# Swapping residues in a minibinder against a YCII-related protein

The target was a YCII-related domain-containing protein from Pseudomonadota.

Target sequence: MQKYVLVYRGHPDFENREEGANHMEAWRAWSAGLGDHMVDPGMPVSAVHRINPNRSVTAGDPSDPLAGVTIIQAESMEQAVELASKCPHLDAGGSMEVAEAMDMEM

Starting binder: SIEELVMEVDRVAREAGLPAAFFFGYGYFKYRISNGGSSSVEVLIEYLEVILEFLEEDVKDPEALEKLKKLVNDMIEYLRENN

Structure prediction before any mutation:
């Protein structure tokens, strides 16, 4: 199977406890349901610094911040997108990018 | 400090082998503490109570569970005292 990088953007902003609880349970169900498609659950991120070509450091994009990364495997980009489209991150108002990993032999 | 408590929860949870679902859910709280947002302190406290429920269900090691619960409860107390 080919590897795909799932890039999460945006952070949820829940209005009440029930929304938070539903989100965490949906994450549990989705990640467990991936089974052998899960390669690396990755990690969420909360602090982003941008290093510019002139080596200055600025904050990441606050309007669409990087929120985390996961690595999955799938038979095709179409399947990878289908698996990612079920992620509860999308229900919380976030967005995702699915990128095909290059197979690099050194 | 609240930042120290946040980091300690992350460290202990990683050592306890909590699943990705915990870390992505907890990441929301870490982001809001560091950056603010539209969530009120009351909503943040309610979300930490959701975190406690998740820990009760998922942490198998009783010592790790007690440590995580204490840290999360300390965060709740901090938020109450500073608002």
């Amino acid at each position: 199977m080919q590897k795909y990088v799932l890039v999460y953007r945006g952070h949820p902003d829940f209005e009440n406890r029930e929304e938070g609880a539903n989100h965490m349970e949906a994450w549990r169900a989705w990640s467990a349901g991936l089974g052998d498609h899960m390669v690396d659950p990755g990690m969420p991120v909360s602090a982003v610094h941008r290093i510019n070509p002139n080596r200055s450091v600025t904050a990441g994009d606050p309007s669409d911040p990087l929120a985390g990364v996961t690595i999955i495997q799938a038979e095709s980009m179409e399947q990878a997108v289908e698996l990612a489209s079920k992620c509860p991150h999308l229900d919380a108002g976030g967005s995702m990018e699915v990128a095909e990993a290059m197979d690099m032999e050194m | 400090s609240i930042e120290e408590l946040v980091m300690e929860v992350d460290r202990v949870a990683r050592e306890a082998g909590l699943p990705a679902a915990f870390f992505f859910g907890y990441g929301y709280f870490k982001y809001r503490i560091s950056n603010g947002g539209s969530s009120s302190v009351e909503v943040l406290i309610e979300y930490l109570e959701v975190i406690l429920e998740f820990l009760e269900e998922d942490v198998k090691d009783p010592e790790a569970l007690e440590k995580l619960k204490k840290l999360v409860n300390d965060m709740i107390e901090y938020l109450r005292e500073n608002n």

Every structure and outcome here was computed, so each verdict reflects a predicted interface rather than a laboratory measurement.

## Ala20→Gln + Gly25→Phe

With Ala20→Gln + Gly25→Phe, the modelled interface improved over the starting design. Both swaps were in binder helix 2. Ala20 had touched only the target's Pro41, whereas glutamine also reached Trp27 and hydrogen-bonded to Ser31, Thr70 and the Pro41 backbone. Gly25 had just grazed the target's Met24, and the new ring lay against Phe14, Gly20 and Met24. Each swap plausibly filled unused space with suitable chemistry, although the credit could not be divided. Both were carried forward.

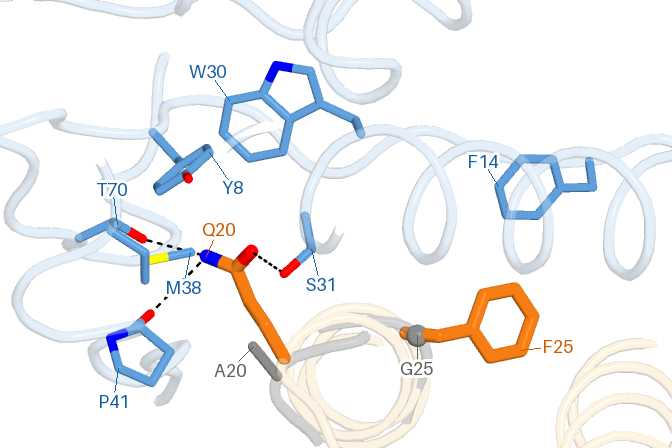
Ala20→Gln + Gly25→Phe near target Phe14, Ser31, Pro41 and Thr70, with old side chains in gray, new ones in orange and target residues in blue. In every panel, a dashed line is a polar contact in that particular model; the discussion ignores those that don't recur across predictions.

## Phe23→Trp + Phe24→Ser + Glu49→Asp

The design carrying Phe23→Trp + Phe24→Ser + Glu49→Asp scored below the best design so far. It could not be placed reliably on the target, leaving only the old contacts to reason from. In helix 2, Phe23 had rested on the target's Pro44, and Phe24 had nestled among Tyr8, Trp27, Met43 and Pro44. Glu49, in helix 3, had formed a salt bridge with target Arg17. A small polar serine in place of the Phe24 ring was the likeliest culprit, but it was not tested alone.

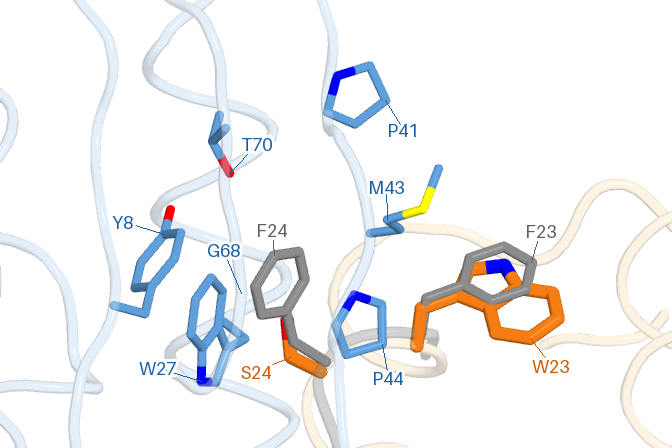
Phe24→Ser and Phe23→Trp, with target Tyr8, Trp27, Met43 and Pro44.

## Phe25→Lys + Tyr31→Met

Phe25→Lys + Tyr31→Met made the modelled interface deteriorate, and the binder's position was again uncertain. Helix 2 gave up the ring that had covered the target's Phe14, Gly20 and Met24, along with the one beside His11. A charged lysine would probably suit that first, nonpolar patch poorly, though either swap could have contributed.

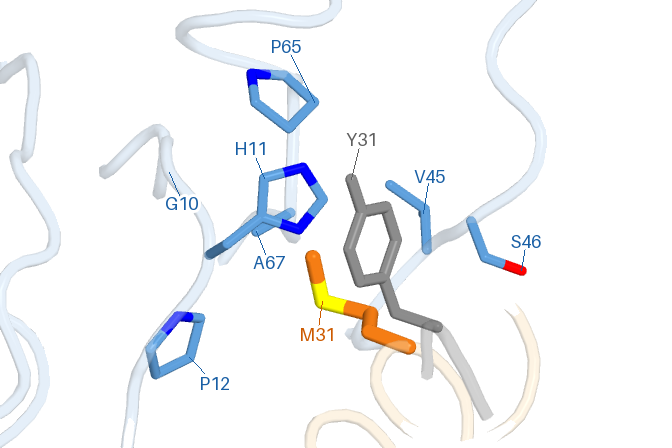
Tyr31→Met near target His11, Ser46 and Pro65.

## Val43→Lys

The single swap Val43→Lys scored above the best design so far. Valine at this helix 3 position had no lasting contact with the target. Lysine reached a target loop, forming a salt bridge with Asp13 and a hydrogen bond to the Phe14 backbone. A long, positive side chain apparently suited this acidic stretch, and it was kept.

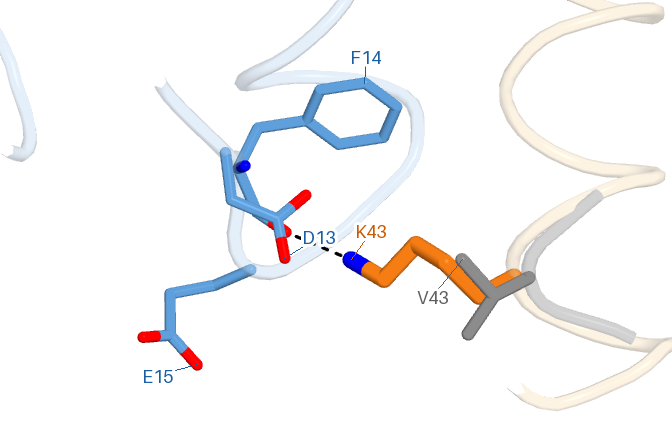
Val43→Lys beside target Asp13, Phe14 and Glu15.

## Phe22→Trp + Asp58→Met

After Phe22→Trp + Asp58→Met, the modelled interface improved. Tryptophan in helix 2 met the target's Met24, as phenylalanine had. In helix 3, Asp58 had formed a salt bridge with target Arg28, and methionine lay against that side chain instead. Arginine has a nonpolar stem, so the added hydrophobic contact may have offset the lost charge pair. The two swaps went forward together, their separate effects unknown.

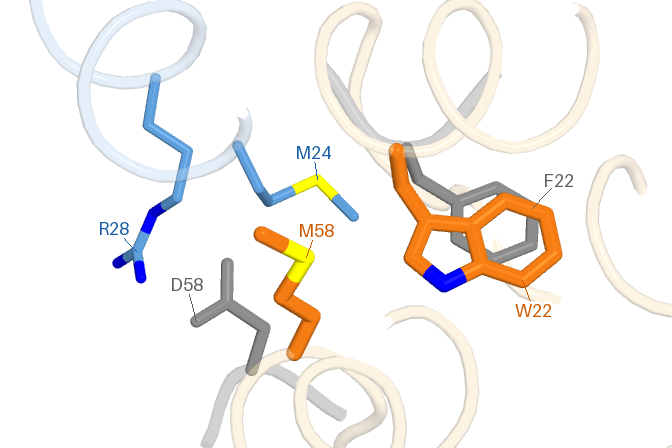
Asp58→Met and Phe22→Trp, with target Met24 and Arg28.

## Asp10→Glu + Val12→Ile + Glu46→Asn

Combining Asp10→Glu + Val12→Ile + Glu46→Asn gave a design that scored above the best design so far. The first two positions, in helix 1, made no persistent target contact before or after. In helix 3, Glu46 had only skirted the target's Glu15, Asn16 and Arg17, while asparagine settled against Asn16. Binder Tyr47 also gained a hydrogen bond to the target's Pro12 backbone. Removing a negative charge near Glu15 may have helped, though an indirect effect from helix 1 remained possible. All three swaps were retained.

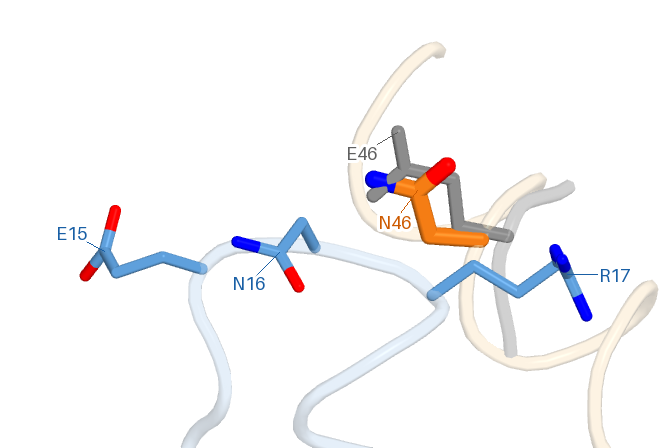
Glu46→Asn beside target Glu15, Asn16 and Arg17.

## Gln20→Ser + Lys43→Asp

The modelled interface deteriorated sharply with Gln20→Ser + Lys43→Asp. Serine kept the contact with the target's Pro41 and the hydrogen bond to its backbone, but lost Trp27, Ser31 and Thr70, presumably for lack of reach. Aspartate lost the salt bridge to target Asp13 and found no replacement, as might be expected of an acid facing an acidic loop. Either loss could have driven the drop, and the best design so far stood.

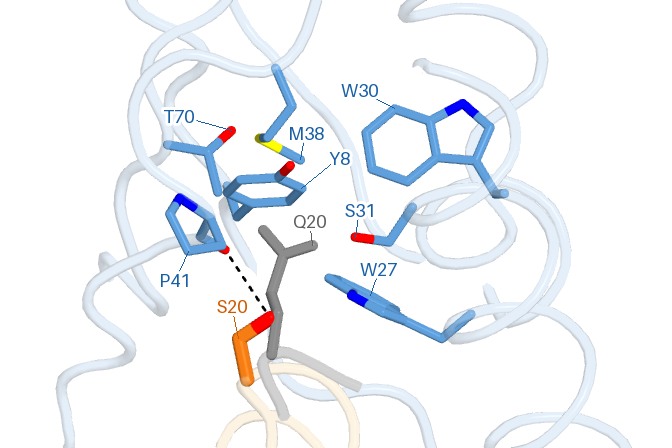
Gln20→Ser near target Trp27, Ser31, Pro41 and Thr70.

## Tyr31→Leu + Val50→Gln + Glu53→Ile

Tyr31→Leu + Val50→Gln + Glu53→Ile scored far below the best design so far, with no dependable placement on the target. Tyr31 had contacted the target's His11 and Pro65. In helix 3, Val50 had fitted against target Arg17, Gly20, Ala21 and Met24, and Glu53 had paired with Arg17. A longer, polar glutamine may have been awkward on that compact surface, but the design also gave up a ring and a salt bridge, so no single cause could be assigned.

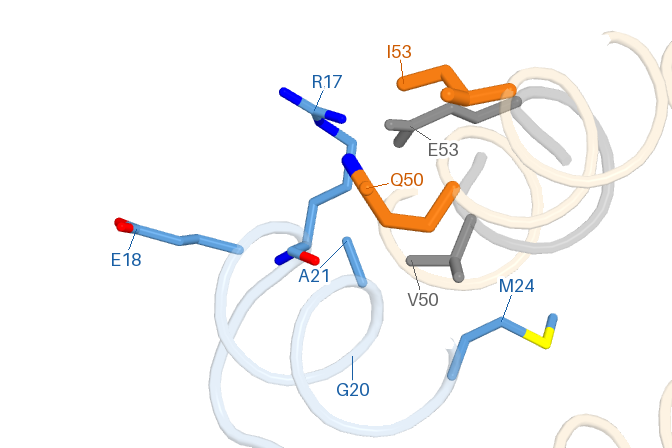
Val50→Gln and Glu53→Ile, laid onto the earlier design's pose, with target Arg17, Gly20, Ala21 and Met24.

## Ala21→Met + Tyr47→Asn

With Ala21→Met + Tyr47→Asn, the design scored below the best design so far. Methionine in helix 2 kept alanine's contacts with the target's Trp27 and Arg28 and added Met24. However, the neighbouring binder Gln20 lost its contact with Trp27 and its hydrogen bonds to Ser31 and the Pro41 backbone, suggesting that the extra bulk had displaced it. In helix 3, Tyr47 had hydrogen-bonded along the target loop from Pro12 to Phe14, which asparagine only brushed. The two effects could not be separated.

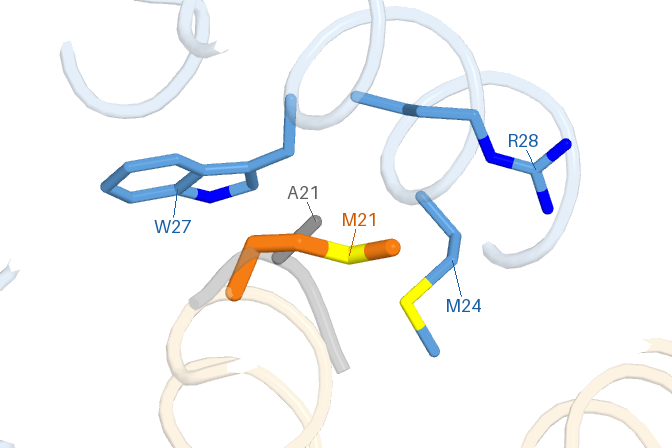
Ala21→Met with target Met24, Trp27 and Arg28.

## Phe23→Met + Tyr47→Glu + Asn83→Ser

Phe23→Met + Tyr47→Glu + Asn83→Ser improved the modelled interface. Methionine took over the contact with the target's Pro44, and position 83, at the binder's C-terminus, stayed clear of the target. Glutamate gave up tyrosine's hydrogen bonds and hardly met target Asp13 and Phe14, while binder Arg32 lost its salt bridge to Asp13. In return, binder Gln20 gained a hydrogen bond to Trp27, and Phe25 reached His23.

These contacts did not clearly explain the gain. They did show that Tyr47 was dispensable here, shifting suspicion for the previous result toward Met21. This became the best design so far.

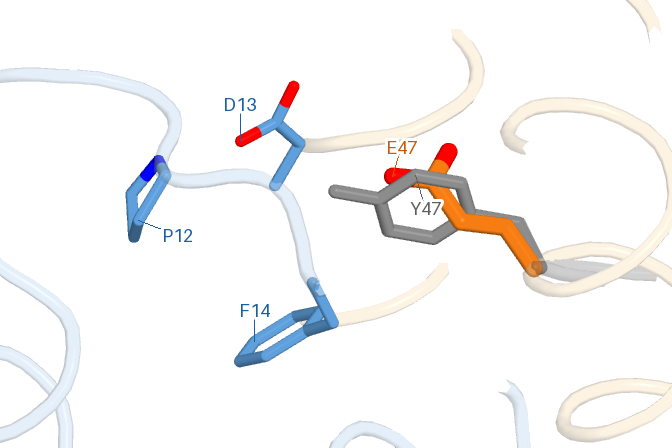
Tyr47→Glu beside target Pro12, Asp13 and Phe14.

## Phe54→Val

On its own, Phe54→Val caused the modelled interface to deteriorate. The ring in helix 3 had spanned Ala21, Met24 and Glu25 on the target helix, whereas valine reached only Met24. Since both side chains are hydrophobic, the cost most likely came from covering less surface. Phe54 stayed.

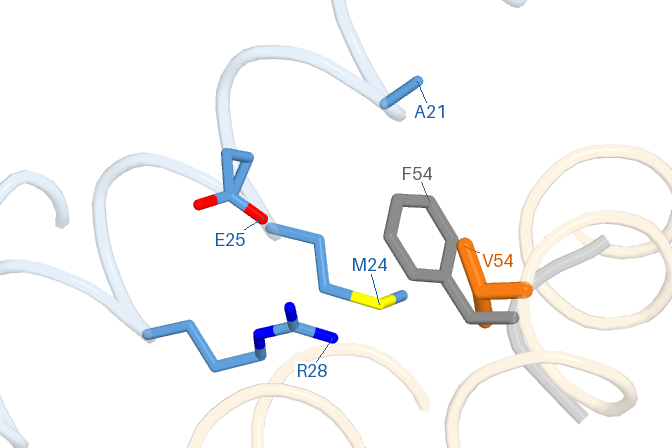
Phe54→Val with target Ala21, Met24, Glu25 and Arg28.

## Lys30→Tyr + Ser39→Ile

The pair Lys30→Tyr + Ser39→Ile scored far below the best design so far, and the prediction settled on no trustworthy arrangement. Lys30, in helix 2, had touched the target's Ser46, and Ser39, in a binder loop, had only glanced off Asp13. Such modest contacts did not account for so large a fall. A branched hydrophobic residue might have disturbed the loop, but that was conjecture.

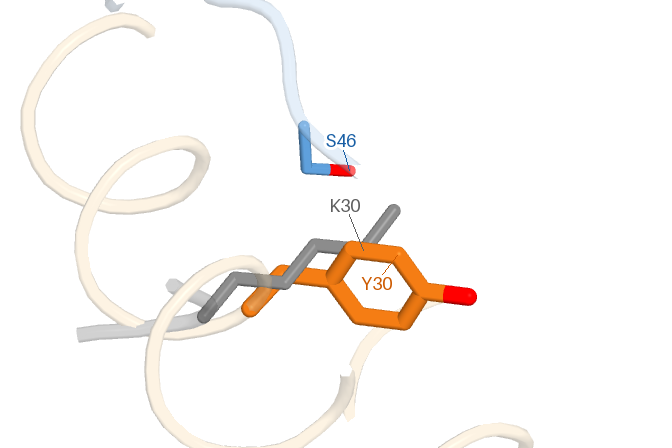
Lys30→Tyr beside target Ser46.

## Ala21→Pro + Arg32→His + Ile51→Leu

Ala21→Pro + Arg32→His + Ile51→Leu left the modelled interface essentially level with the best design so far. Proline kept alanine's contacts with the target's Trp27 and Arg28, perhaps because it is similarly compact. At position 32 in helix 2, histidine preserved the hydrogen bond to the target's His11 backbone and the contact with Asp13. It lost the bond to Pro12 but leaned on His11. Leucine in helix 3 added only a faint touch on target Met24. None of the swaps was adopted.

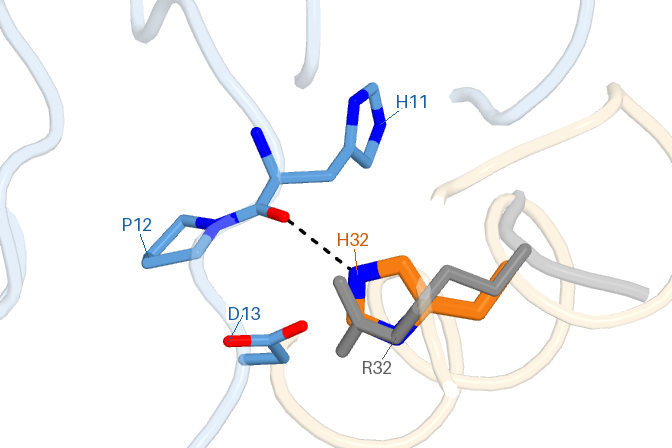
Arg32→His with target His11, Pro12 and Asp13.

## Ala21→Gly + Phe25→Leu + Val50→Ala

Under Ala21→Gly + Phe25→Leu + Val50→Ala, the modelled interface deteriorated markedly. Every swap made a side chain smaller. Glycine lost the target's Arg28 and scarcely met Trp27. Leucine kept target Phe14 and Met24 but lost Gly20 and His23, while alanine at position 50 lost target Ala21 and Met24. Together they probably loosened the fit along the target helix, though their individual shares were unknown.

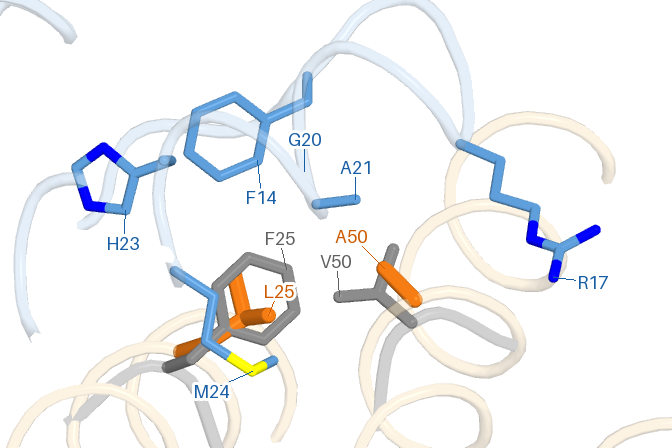
Phe25→Leu and Val50→Ala, with target Phe14, Gly20, Ala21, His23 and Met24.

## Met7→Arg + Lys30→Tyr + Arg32→His

The design with Met7→Arg + Lys30→Tyr + Arg32→His scored about the same as the best design so far and did not replace it. Position 7, in helix 1, remained away from the target. Tyrosine touched target Ser46 as lysine had, and histidine again traded the Pro12 hydrogen bond for contact with His11. Binder Lys43 lost its salt bridge to Asp13 with no evident net cost. Tyr30 could therefore be accommodated, at least in this combination.

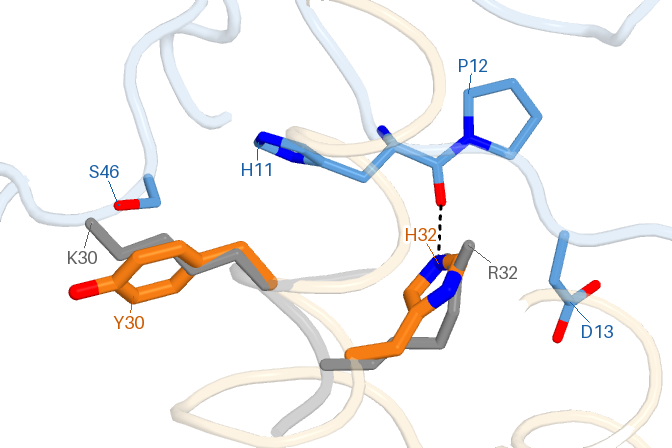
Arg32→His and Lys30→Tyr, with target His11, Pro12, Asp13 and Ser46.

## Arg32→His + Lys60→Glu

Arg32→His + Lys60→Glu made no appreciable difference to the modelled interface. Histidine once more bonded to the target's His11 backbone and lay against His11 and Asp13, apparently a fair substitute for arginine. The charge reversal at position 60 was in a binder loop with no sustained target contact. The best design so far was unchanged.

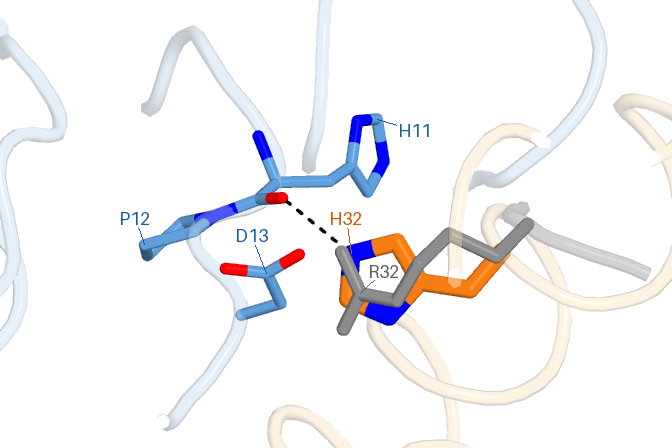
Arg32→His beside target His11, Pro12 and Asp13.

## Lys30→Tyr + Arg32→His

Lys30→Tyr + Arg32→His scored far below the best design so far, and the binder could not be positioned with any certainty. The original residues had met the target's Ser46 and its loop from His11 to Asp13. Yet the same pair had been tolerated alongside Met7→Arg, a swap away from the interface. The contacts offered no explanation, and the discrepancy may reflect an indirect effect or an unstable prediction.

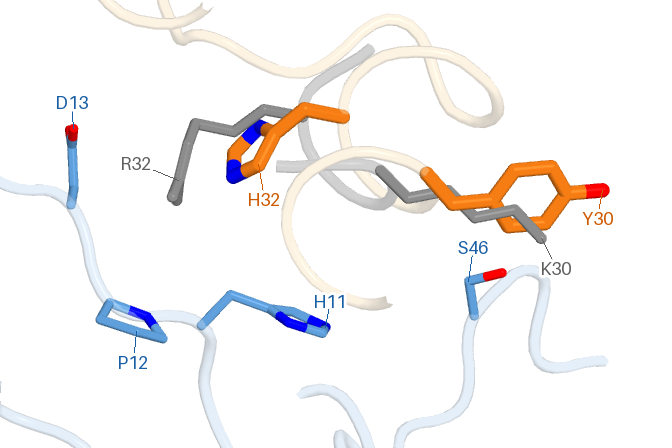
Arg32→His and Lys30→Tyr near target His11, Pro12, Asp13 and Ser46.

## The resulting design

The best design overall was the one completed by Phe23→Met + Tyr47→Glu + Asn83→Ser. It also carried Asp10→Glu + Val12→Ile + Ala20→Gln + Phe22→Trp + Gly25→Phe + Val43→Lys + Glu46→Asn + Asp58→Met. It scored far above the starting design, and its interface was predicted with confidence.

Final binder: SIEELVMEVERIAREAGLPQAWMFFYGYFKYRISNGGSSSVEKLINELEVILEFLEEMVKDPEALEKLKKLVNDMIEYLRENS

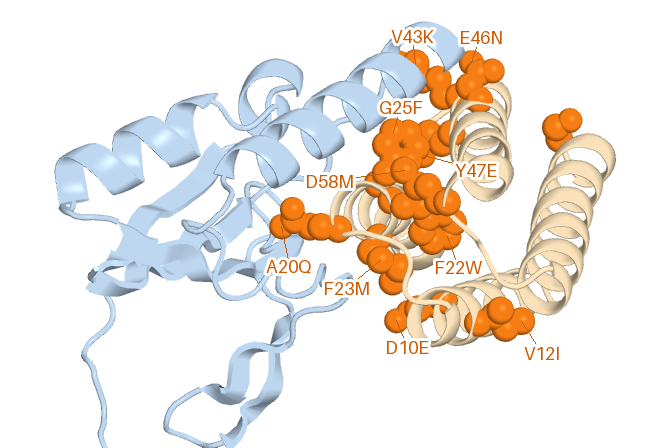
The whole final complex, with the target in pale blue, the binder in pale orange and side chains that differ from the start as orange spheres.

## What this target wants from a binder

The predictions favored a well-filled hydrophobic core supplied by binder helices 2 and 3. Phe24 sat among the target's Tyr8, Trp27, Met43 and Pro44, and Tyr28, never swapped, lay among His11, Pro12, Phe14, His23 and His89. Trp22, Phe25, Val50 and Phe54 surrounded target Met24. The case for a large side chain was cleanest at position 54, where a swap was tested alone. Binder position 21 seemed to prefer a compact residue, alanine or proline.

Around that core, the models favored a long hydrogen-bonding glutamine at binder position 20, reaching target Trp27, Ser31, Pro41 and Thr70. They also favored lysine at 43, facing the acidic Asp13 and Glu15. A neutral Asn46 beside target Asn16 and a nonpolar Met58 against Arg28 each arrived in designs that scored higher. Arginine or histidine could serve at 32, and position 47 did not need a ring.

The predictions argued against shrinking the core side chains, putting polar or charged residues at 24, 25 or 50, shortening Gln20 or making position 43 acidic. Designs that replaced Tyr31 also scored lower, and tyrosine at 30 was unreliable. Most of these cautions came from combined swaps, so they apply more firmly to those combinations than to any single residue.